# Side-chain swaps in a minibinder against a four-helix bundle

The starting design is a 66-residue minibinder with three helices, and the modelling finds no reliable way to seat it on its target, a four-helix bundle protein from Gammaproteobacteria.

Target sequence: MAASLTRRYEHRKEIGVERDSLILYAKIEALFFQVYPTFKSYPKSETHGLCRRIKDMFISLLEAVGQAKEVASKRKLYLQQAAGYIQNIVSMFRLSRHQRYISRGFFEQLDIKITEIKKILVGFMRSVSRTRQTP

Starting binder sequence: QEFTREELLEMFLRVFRALFGEDEDDDDEDEEEEREVFDTMSDEQARTEIQALIILLAEVEEEERQ

The predicted pose of the binder on its target:
Amino acid sequence: MAASLTRRYEHRKEIGVERDSLILYAKIEALFFQVYPTFKSYPKSETHGLCRRIKDMFISLLEAVGQAKEVASKRKLYLQQAAGYIQNIVSMFRLSRHQRYISRGFFEQLDIKITEIKKILVGFMRSVSRTRQTP
Amino acid sequence: QEFTREELLEMFLRVFRALFGEDEDDDDEDEEEEREVFDTMSDEQARTEIQALIILLAEVEEEERQ
């Protein structure tokens, strides 16, 4: 009876992890699709500079979230890496705004979406804490 | 004048636990995992990562107060 209850609790946790990771992944991907066309408006000098860096950070972020879903034994590590990638992206958008490569209005739209993504990420981080399963 | 390697580790672990909402129960296993990540970073990388996590934590705690 106690083992059955523990198994149901852990099964429900993995369903929640799957749901949370897919939601987080979809939100990040949607933001990336929204941002991608704006790179055409950056100066050509940034094609292999800031634009390349932003693209690489989004790809790394999507990979980290995917790995957090797939690799339970390193889930917390991949989520911590995702947090770092998000802050790097924020910094690069602030630089883009400072250089006037993107408008203030567009930056404010990005900031709203990023804030949502941060909330989802931290909610996911907290939901996976205190796991009873050992990797 | 600069933080020691051990002081950086203590700061990293504190921020990590605050973000994940972890309490006493997970200290040993989580610390080993986090120490492995920390050990791959230079002091400069560690300061950068700790700063990123502090900013994220501050933003989340501000939202929770609202």
């Amino acid at each position: 009876m106690a083992a059955s209850l523990t198994r149901r609790y852990e099964h429900r946790k993995e369903i929640g992890v799957e749901r949370d990771s897919l939601i987080l992944y979809a939100k990040i991907e949607a933001l990336f699709f929204q941002v991608y066309p704006t790179f055409k408006s950056y100066p050509k000098s940034e094609t292999h500079g800031l634009c390349r860096r932003i693209k690489d950070m989004f790809i790394s972020l999507l990979e980290a979230v995917g790995q957090a879903k797939e690799v339970a034994s390193k889930r917390k590590l991949y989520l911590q890496q995702a947090a770092g990638y998000i802050q790097n992206i924020v910094s690069m958008f602030r630089l883009s705004r400072h250089q006037r490569y993107i408008s203030r209005g567009f930056f404010e739209q990005l900031d709203i979406k990023i804030t949502e993504i941060k909330k989802i990420l931290v909610g996911f981080m907290r939901s996976v804490s205190r796991t009873r399963q050992t990797p | 004048q600069e933080f020691t390697r051990e002081e950086l580790l203590e700061m990293f672990l504190r921020v990590f636990r605050a973000l994940f909402g972890e309490d006493e129960d997970d200290d040993d296993e989580d610390e080993e995992e986090e120490r492995e990540v920390f050990d791959t970073m230079s002091d400069e990388q560690a300061r950068t990562e700790i700063q990123a996590l502090i900013i994220l934590l501050a933003e989340v705690e501000e939202e929770e107060r609202q």

Every structure here is computed, and every effect on binding is a judgement drawn from the modelled interface, not a measurement. Each candidate makes one or more swaps in the best design so far and is compared with it. Swaps are always in the binder.

## Candidate 1: A52L

A52 lies in helix 3, with no contacts that can be trusted. Were the binder to carry a larger leucine there, how would it fare against the starting design?

Prediction: Likely worse. The binder still has no dependable placement, so contacts cannot explain the decline. A52 stays.

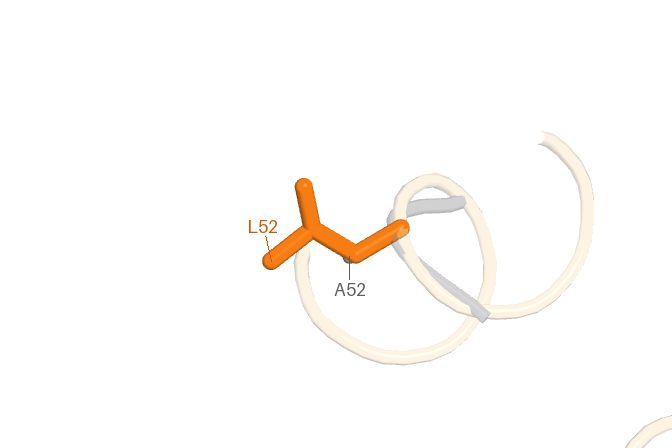
A52L, with the old binder laid onto the new pose, the old side chain gray and the new one orange; target residues, blue in close-ups, are too distant to appear. Throughout, dashed lines are the polar contacts of just the one model drawn; the text goes by what most predictions agree on, which may be fewer bonds.

## Candidate 2: D26W

D26 is an acidic loop residue with no established partner, and tryptophan replaces its charge with a large aromatic surface. Does D26W preserve the design's prospects of binding?

Prediction: No, it impairs them. The pose remains uncertain, which leaves the cause unknown, and the swap is dropped.

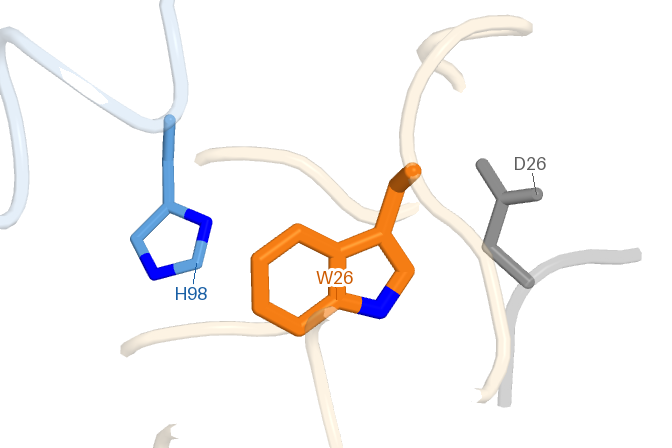
D26W and target H98, with the old binder laid onto the new pose.

## Candidate 3: L19F, E22F, E33K and E59V

Phenylalanines replace L19 in helix 1 and E22 in a loop, E33K reverses a charge in helix 2, and E59V removes one in helix 3. None of the old residues has reliable contacts. Where does this candidate land relative to the starting design?

Prediction: Below it. No clear pose emerges, and the loss cannot be assigned to any single swap. All four are discarded.

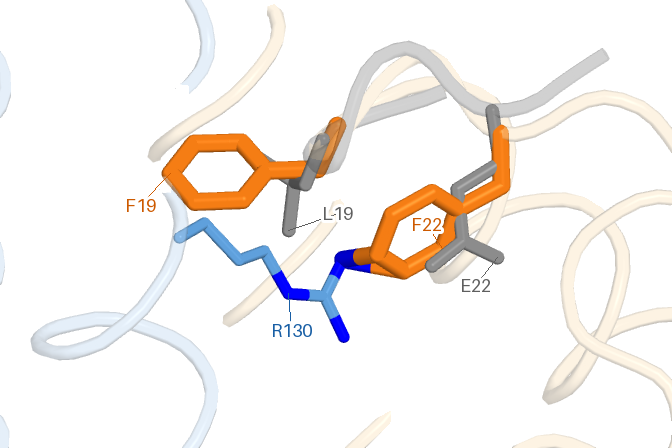
L19F and E22F with target R130, the old binder laid onto the new pose.

## Candidate 4: D26N, D30L, E59D and E64L

D26N neutralizes a loop residue, D30L and E64L trade acids for leucines in helices 2 and 3, and E59D shortens an acid in helix 3. What the old residues touch is unknown. Is this candidate expected to bind more or less avidly than the starting design?

Prediction: Less avidly. Its position on the target is also unresolved, so there is no structural explanation to offer. The starting design stands.

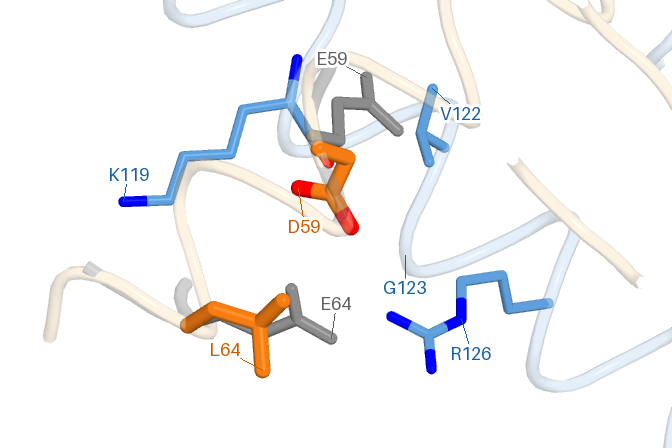
E59D and E64L with target K119, V122, G123 and R126, the old binder laid onto the new pose.

## Candidate 5: E63A

E63 sits late in helix 3, without a known partner. How would the binder fare against the starting design with this glutamate trimmed to alanine?

Prediction: Likely on par. The binder's placement is still in doubt, and the swap is not adopted.

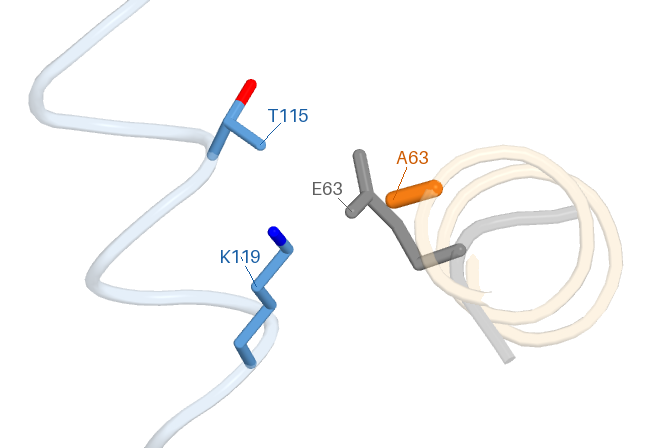
E63A with target T115 and K119.

## Candidate 6: L56F

L56, in helix 3, has no contacts that can be assigned. Phenylalanine keeps the position nonpolar while adding a broad, flat ring. Does L56F preserve the design's prospects of binding?

Prediction: Yes, and it improves them. The binder now takes a well-defined pose, with F56 lying against target A83, I86, Q87, K118, L121 and V122. These residues come from two helical stretches and offer nonpolar side chains along with the carbon stems of a glutamine and a lysine. The ring probably fills the space between them more fully than leucine can, anchoring the binder. L56F is carried forward.

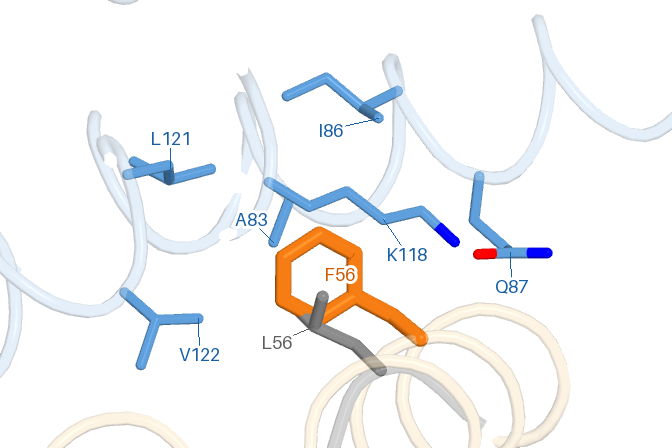
L56F with target A83, I86, Q87, K118, L121 and V122.

## Candidate 7: E22D

In the L56F design, loop residue E22 forms a salt bridge with target K76 and rests against target S129. Aspartate has the same charge on a chain one carbon shorter. Where does E22D land relative to the best design so far?

Prediction: About level with it. D22 keeps the salt bridge and forms a hydrogen bond to S129. The loop may be pliable enough to bring either acid to the lysine. With no clear gain, E22 stays.

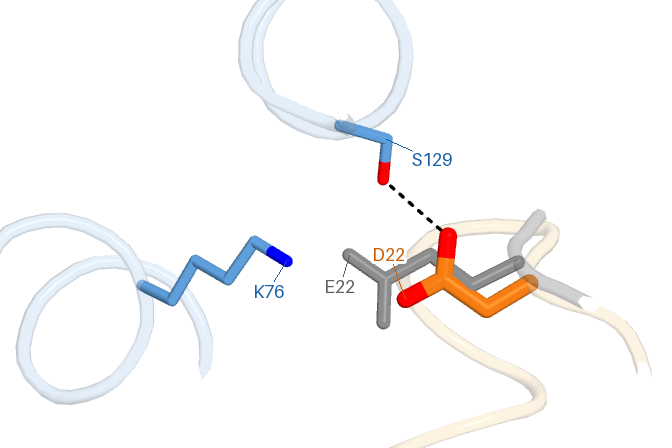
E22D with target K76 and S129.

## Candidate 8: L53D

L53, in helix 3, presses against target Q80 and A83, about a turn from the binder's F56. With aspartate there, is the binder expected to bind more or less avidly than the best design so far?

Prediction: Far less avidly. The binder loses its defined pose. A likely reason is that aspartate gives up nonpolar contact and brings a charge that is costly to take out of water. L53 is kept.

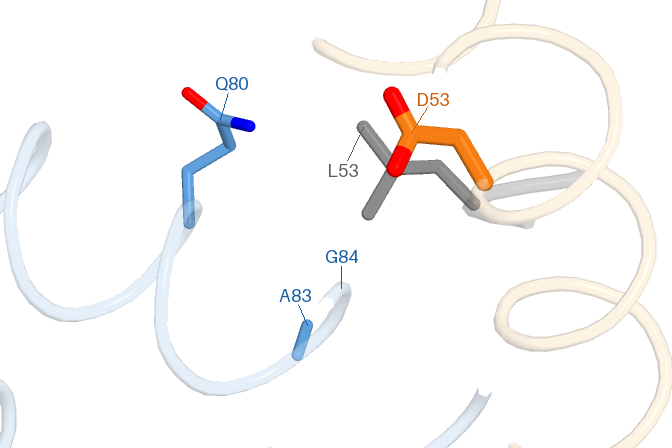
L53D with target Q80, A83 and G84, the variant laid onto the earlier design's pose.

## Candidate 9: L19V

L19, in helix 1, lies against target Q80 and M125. Valine is also nonpolar, but shorter and branched next to the backbone. How would L19V fare against the best design so far?

Prediction: Likely worse. The placement becomes unreliable. Valine may fall short of the surface that leucine reaches, and it is generally less suited to helices. The swap is dropped.

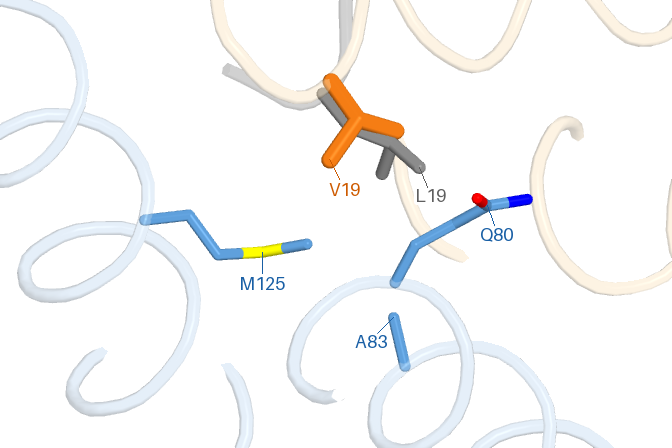
L19V with target Q80, A83 and M125.

## Candidate 10: L53A

This swap reduces L53, the helix 3 residue that meets target Q80 and A83, to a methyl side chain. Does L53A leave predicted binding intact?

Prediction: No, it weakens it, and the pose is no longer dependable. Alanine is uncharged and favors helices, so the loss suggests that leucine's bulk matters in itself. The larger drop with aspartate fits an added penalty for charge. L53 stays.

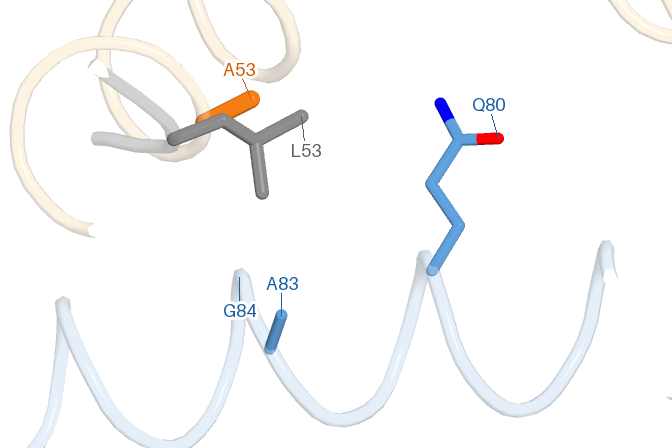
L53A with target Q80, A83 and G84.

## Candidate 11: F56H

F56 reaches from helix 3 to target A83, I86, Q87, K118, L121 and V122. Histidine offers a smaller ring containing two nitrogens. Where does F56H land relative to the best design so far?

Prediction: Far below it. The binder no longer settles in a clear position. Histidine's polar ring is probably a poor match for this largely nonpolar patch. Together with the leucine comparison, this suggests that the site favors both size and hydrophobicity. F56 remains.

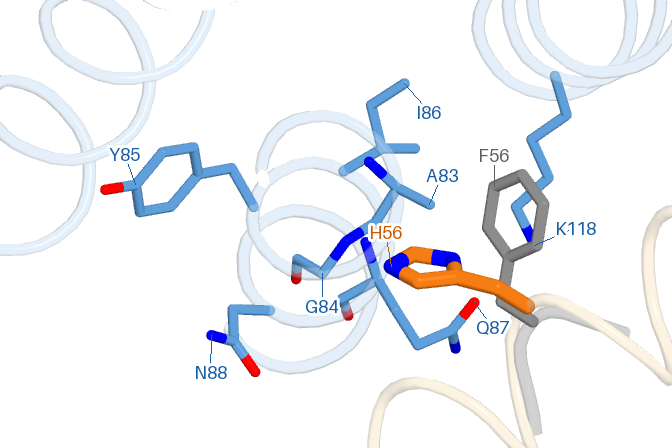
F56H with target A83, I86, Q87, K118 and their neighbors, the variant laid onto the earlier design's pose.

## Candidate 12: E59A

E59, in helix 3, forms salt bridges with target R94 and K118. Is an alanine variant expected to bind more or less avidly than the best design so far?

Prediction: Less avidly. Its pose is uncertain. Alanine cannot pair with either positive charge, and those pairings plausibly help hold helix 3 in place beside F56. E59 is retained.

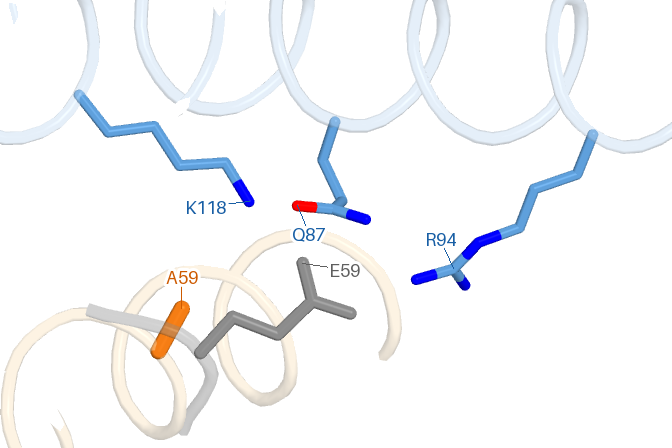
E59A with target Q87, R94 and K118.

## Candidate 13: F16Y

F16, in helix 1, rests on target K76 and Q80. Tyrosine adds a hydroxyl to its ring. Were the binder to carry F16Y, how would it fare against the best design so far?

Prediction: Likely better. Y16 itself only grazes K76 and Q80. Meanwhile, target Q80 changes hydrogen-bond partners, losing binder E49 and gaining binder E34. The benefit may come from this rearrangement, since the ring's own contacts do not explain it. F16Y joins L56F.

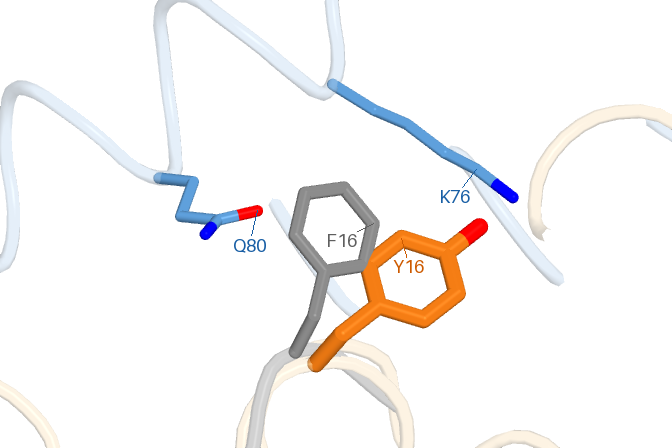
F16Y with target K76 and Q80.

## Candidate 14: L19Y

In the updated design, L19 in helix 1 touches target Q80 and M125, and its backbone forms a hydrogen bond to target R126. Does a tyrosine here leave predicted binding intact?

Prediction: No, it impairs it severely. No trustworthy pose remains. The rigid, polar-tipped ring may be too bulky for this space. Since valine also does worse than leucine, the position seems to need a fairly close fit. The swap is discarded.

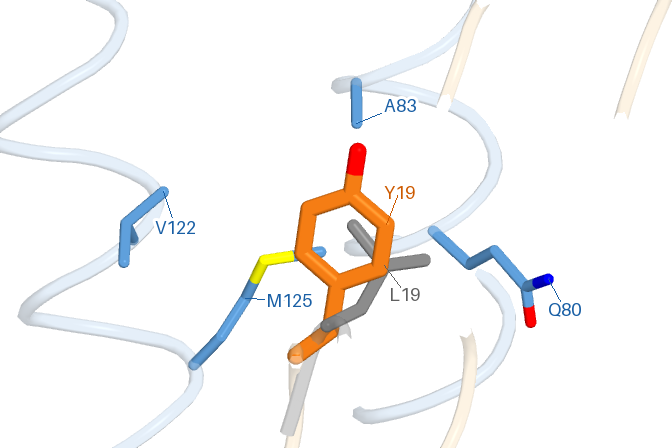
L19Y with target Q80, A83, V122 and M125.

## Candidate 15: E63A

With L56F and F16Y in place, E63 in helix 3 lies against target T115. Where does E63A land relative to the best design so far?

Prediction: Above it. The backbone of A63 forms a hydrogen bond to target K119, and binder Y16 settles against target K76. The smaller side chain may let the binder sit more snugly. The same swap makes little difference in the starting design, which suggests that its value depends on an interface already being in place. E63A is carried forward.

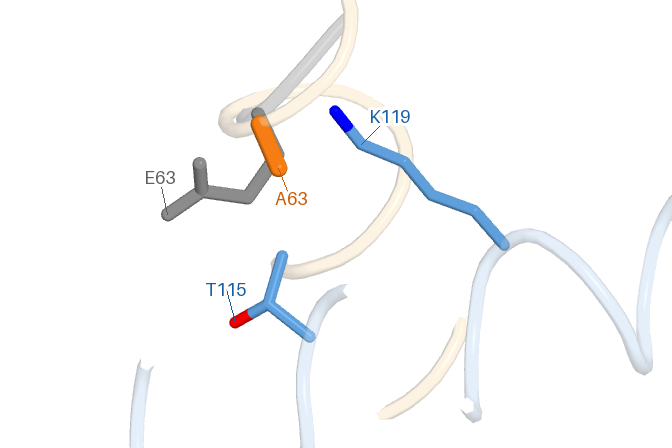
E63A with target T115 and K119.

## Candidate 16: F3Y, L19M, E33L and V37H

F3, in a loop, makes no consistent contact with the target. L19 in helix 1 meets target Q80 and M125. In helix 2, E33 brushes target S73 and V37 rests on target L77. With all four swapped, is the binder expected to bind more or less avidly than the best design so far?

Prediction: More avidly. Y3 still has no steady partner, M19 and H37 keep their predecessors' contacts, and L33 leans on target K74. New hydrogen bonds join binder Y16 to target K76, the backbone of binder G21 to target T131, and binder E22 to the backbone of target R130. The bond between binder A63 and target K119 is lost.

Flexible methionine may fit where valine seems too short and tyrosine too bulky, and leucine may suit the carbon stem of K74. No swap is tested alone, however, so the credit belongs to the group. All four are kept.

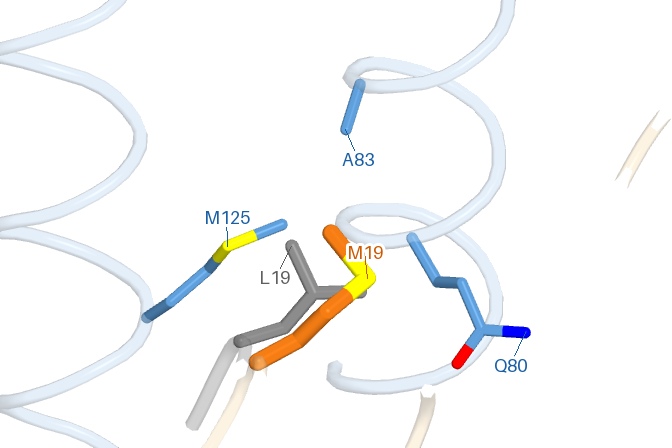
L19M with target Q80, A83 and M125.

## Candidate 17: E34D

E34, in helix 2, forms a hydrogen bond to target Q80. How would the binder fare against the best design so far with the shorter aspartate there?

Prediction: Likely far worse. D34 only skims target L77 and Q80. Binder Y16 comes to rest on Q80 but loses its hydrogen bond to target K76, binder M19 loses contact with Q80, and the bond from binder G21 to target T131 disappears.

Aspartate probably cannot reach far enough to hold Q80, and the disturbance appears to spread. The same shortening is tolerated at binder position 22, perhaps because a loop can adjust more readily than a helix. E34 stays.

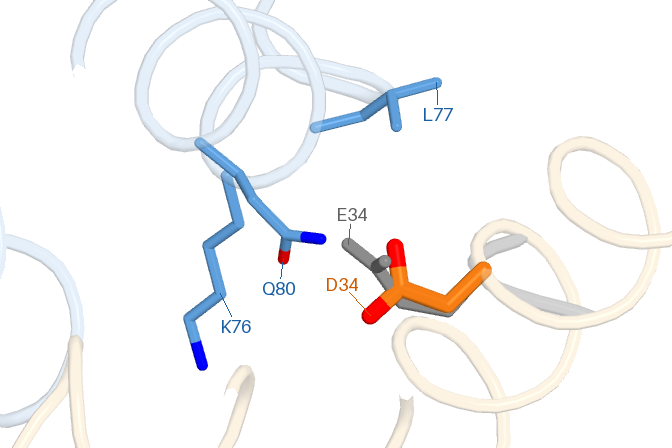
E34D with target K76, L77 and Q80.

## The resulting design

The best design overall is candidate 16, which carries F3Y, F16Y, L19M, E33L, V37H, L56F and E63A. It is predicted to bind far better than the starting design, and its interface is modelled with confidence.

Final binder sequence: QEYTREELLEMFLRVYRAMFGEDEDDDDEDEELEREHFDTMSDEQARTEIQALIIFLAEVEEAERQ

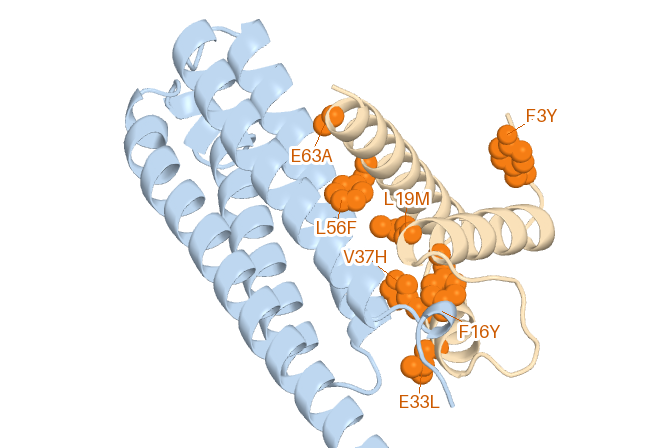
The whole final complex, with the target pale blue, the binder pale orange and the side chains that differ from the start shown as orange spheres.

## What this target wants from a binder

The predictions favor a nonpolar anchor on binder helix 3. Position 56 does best with phenylalanine, set among target A83, Q87, K118, L121 and V122. Position 53 favors leucine's bulk against target Q80 and A83, and position 59 a glutamate that reaches target R94 and K118. Alanine at 63 helps once the binder has a defined pose.

On helix 1, they favor leucine or methionine at 19, against target Q80 and M125, and tyrosine at 16, beside target K76. Binder F20 also lies across target K76, L79, Q80, M125 and V128, though no swap tests it.

Among the polar contacts, binder position 34 favors glutamate's full reach to target Q80, while either acid at 22 can pair with target K76. Binder D25 and D30 add modelled salt bridges to target R130 and K76, respectively, but their individual worth is unknown, as is that of Y3, L33 and H37.

The predictions weigh most heavily against aspartate at 53, histidine at 56, tyrosine at 19 and aspartate at 34. They also disfavor trimming 53 or 59 to alanine, or 19 to valine. At this interface, keeping a side chain's chemical class is often not enough, because its length and shape appear to matter too.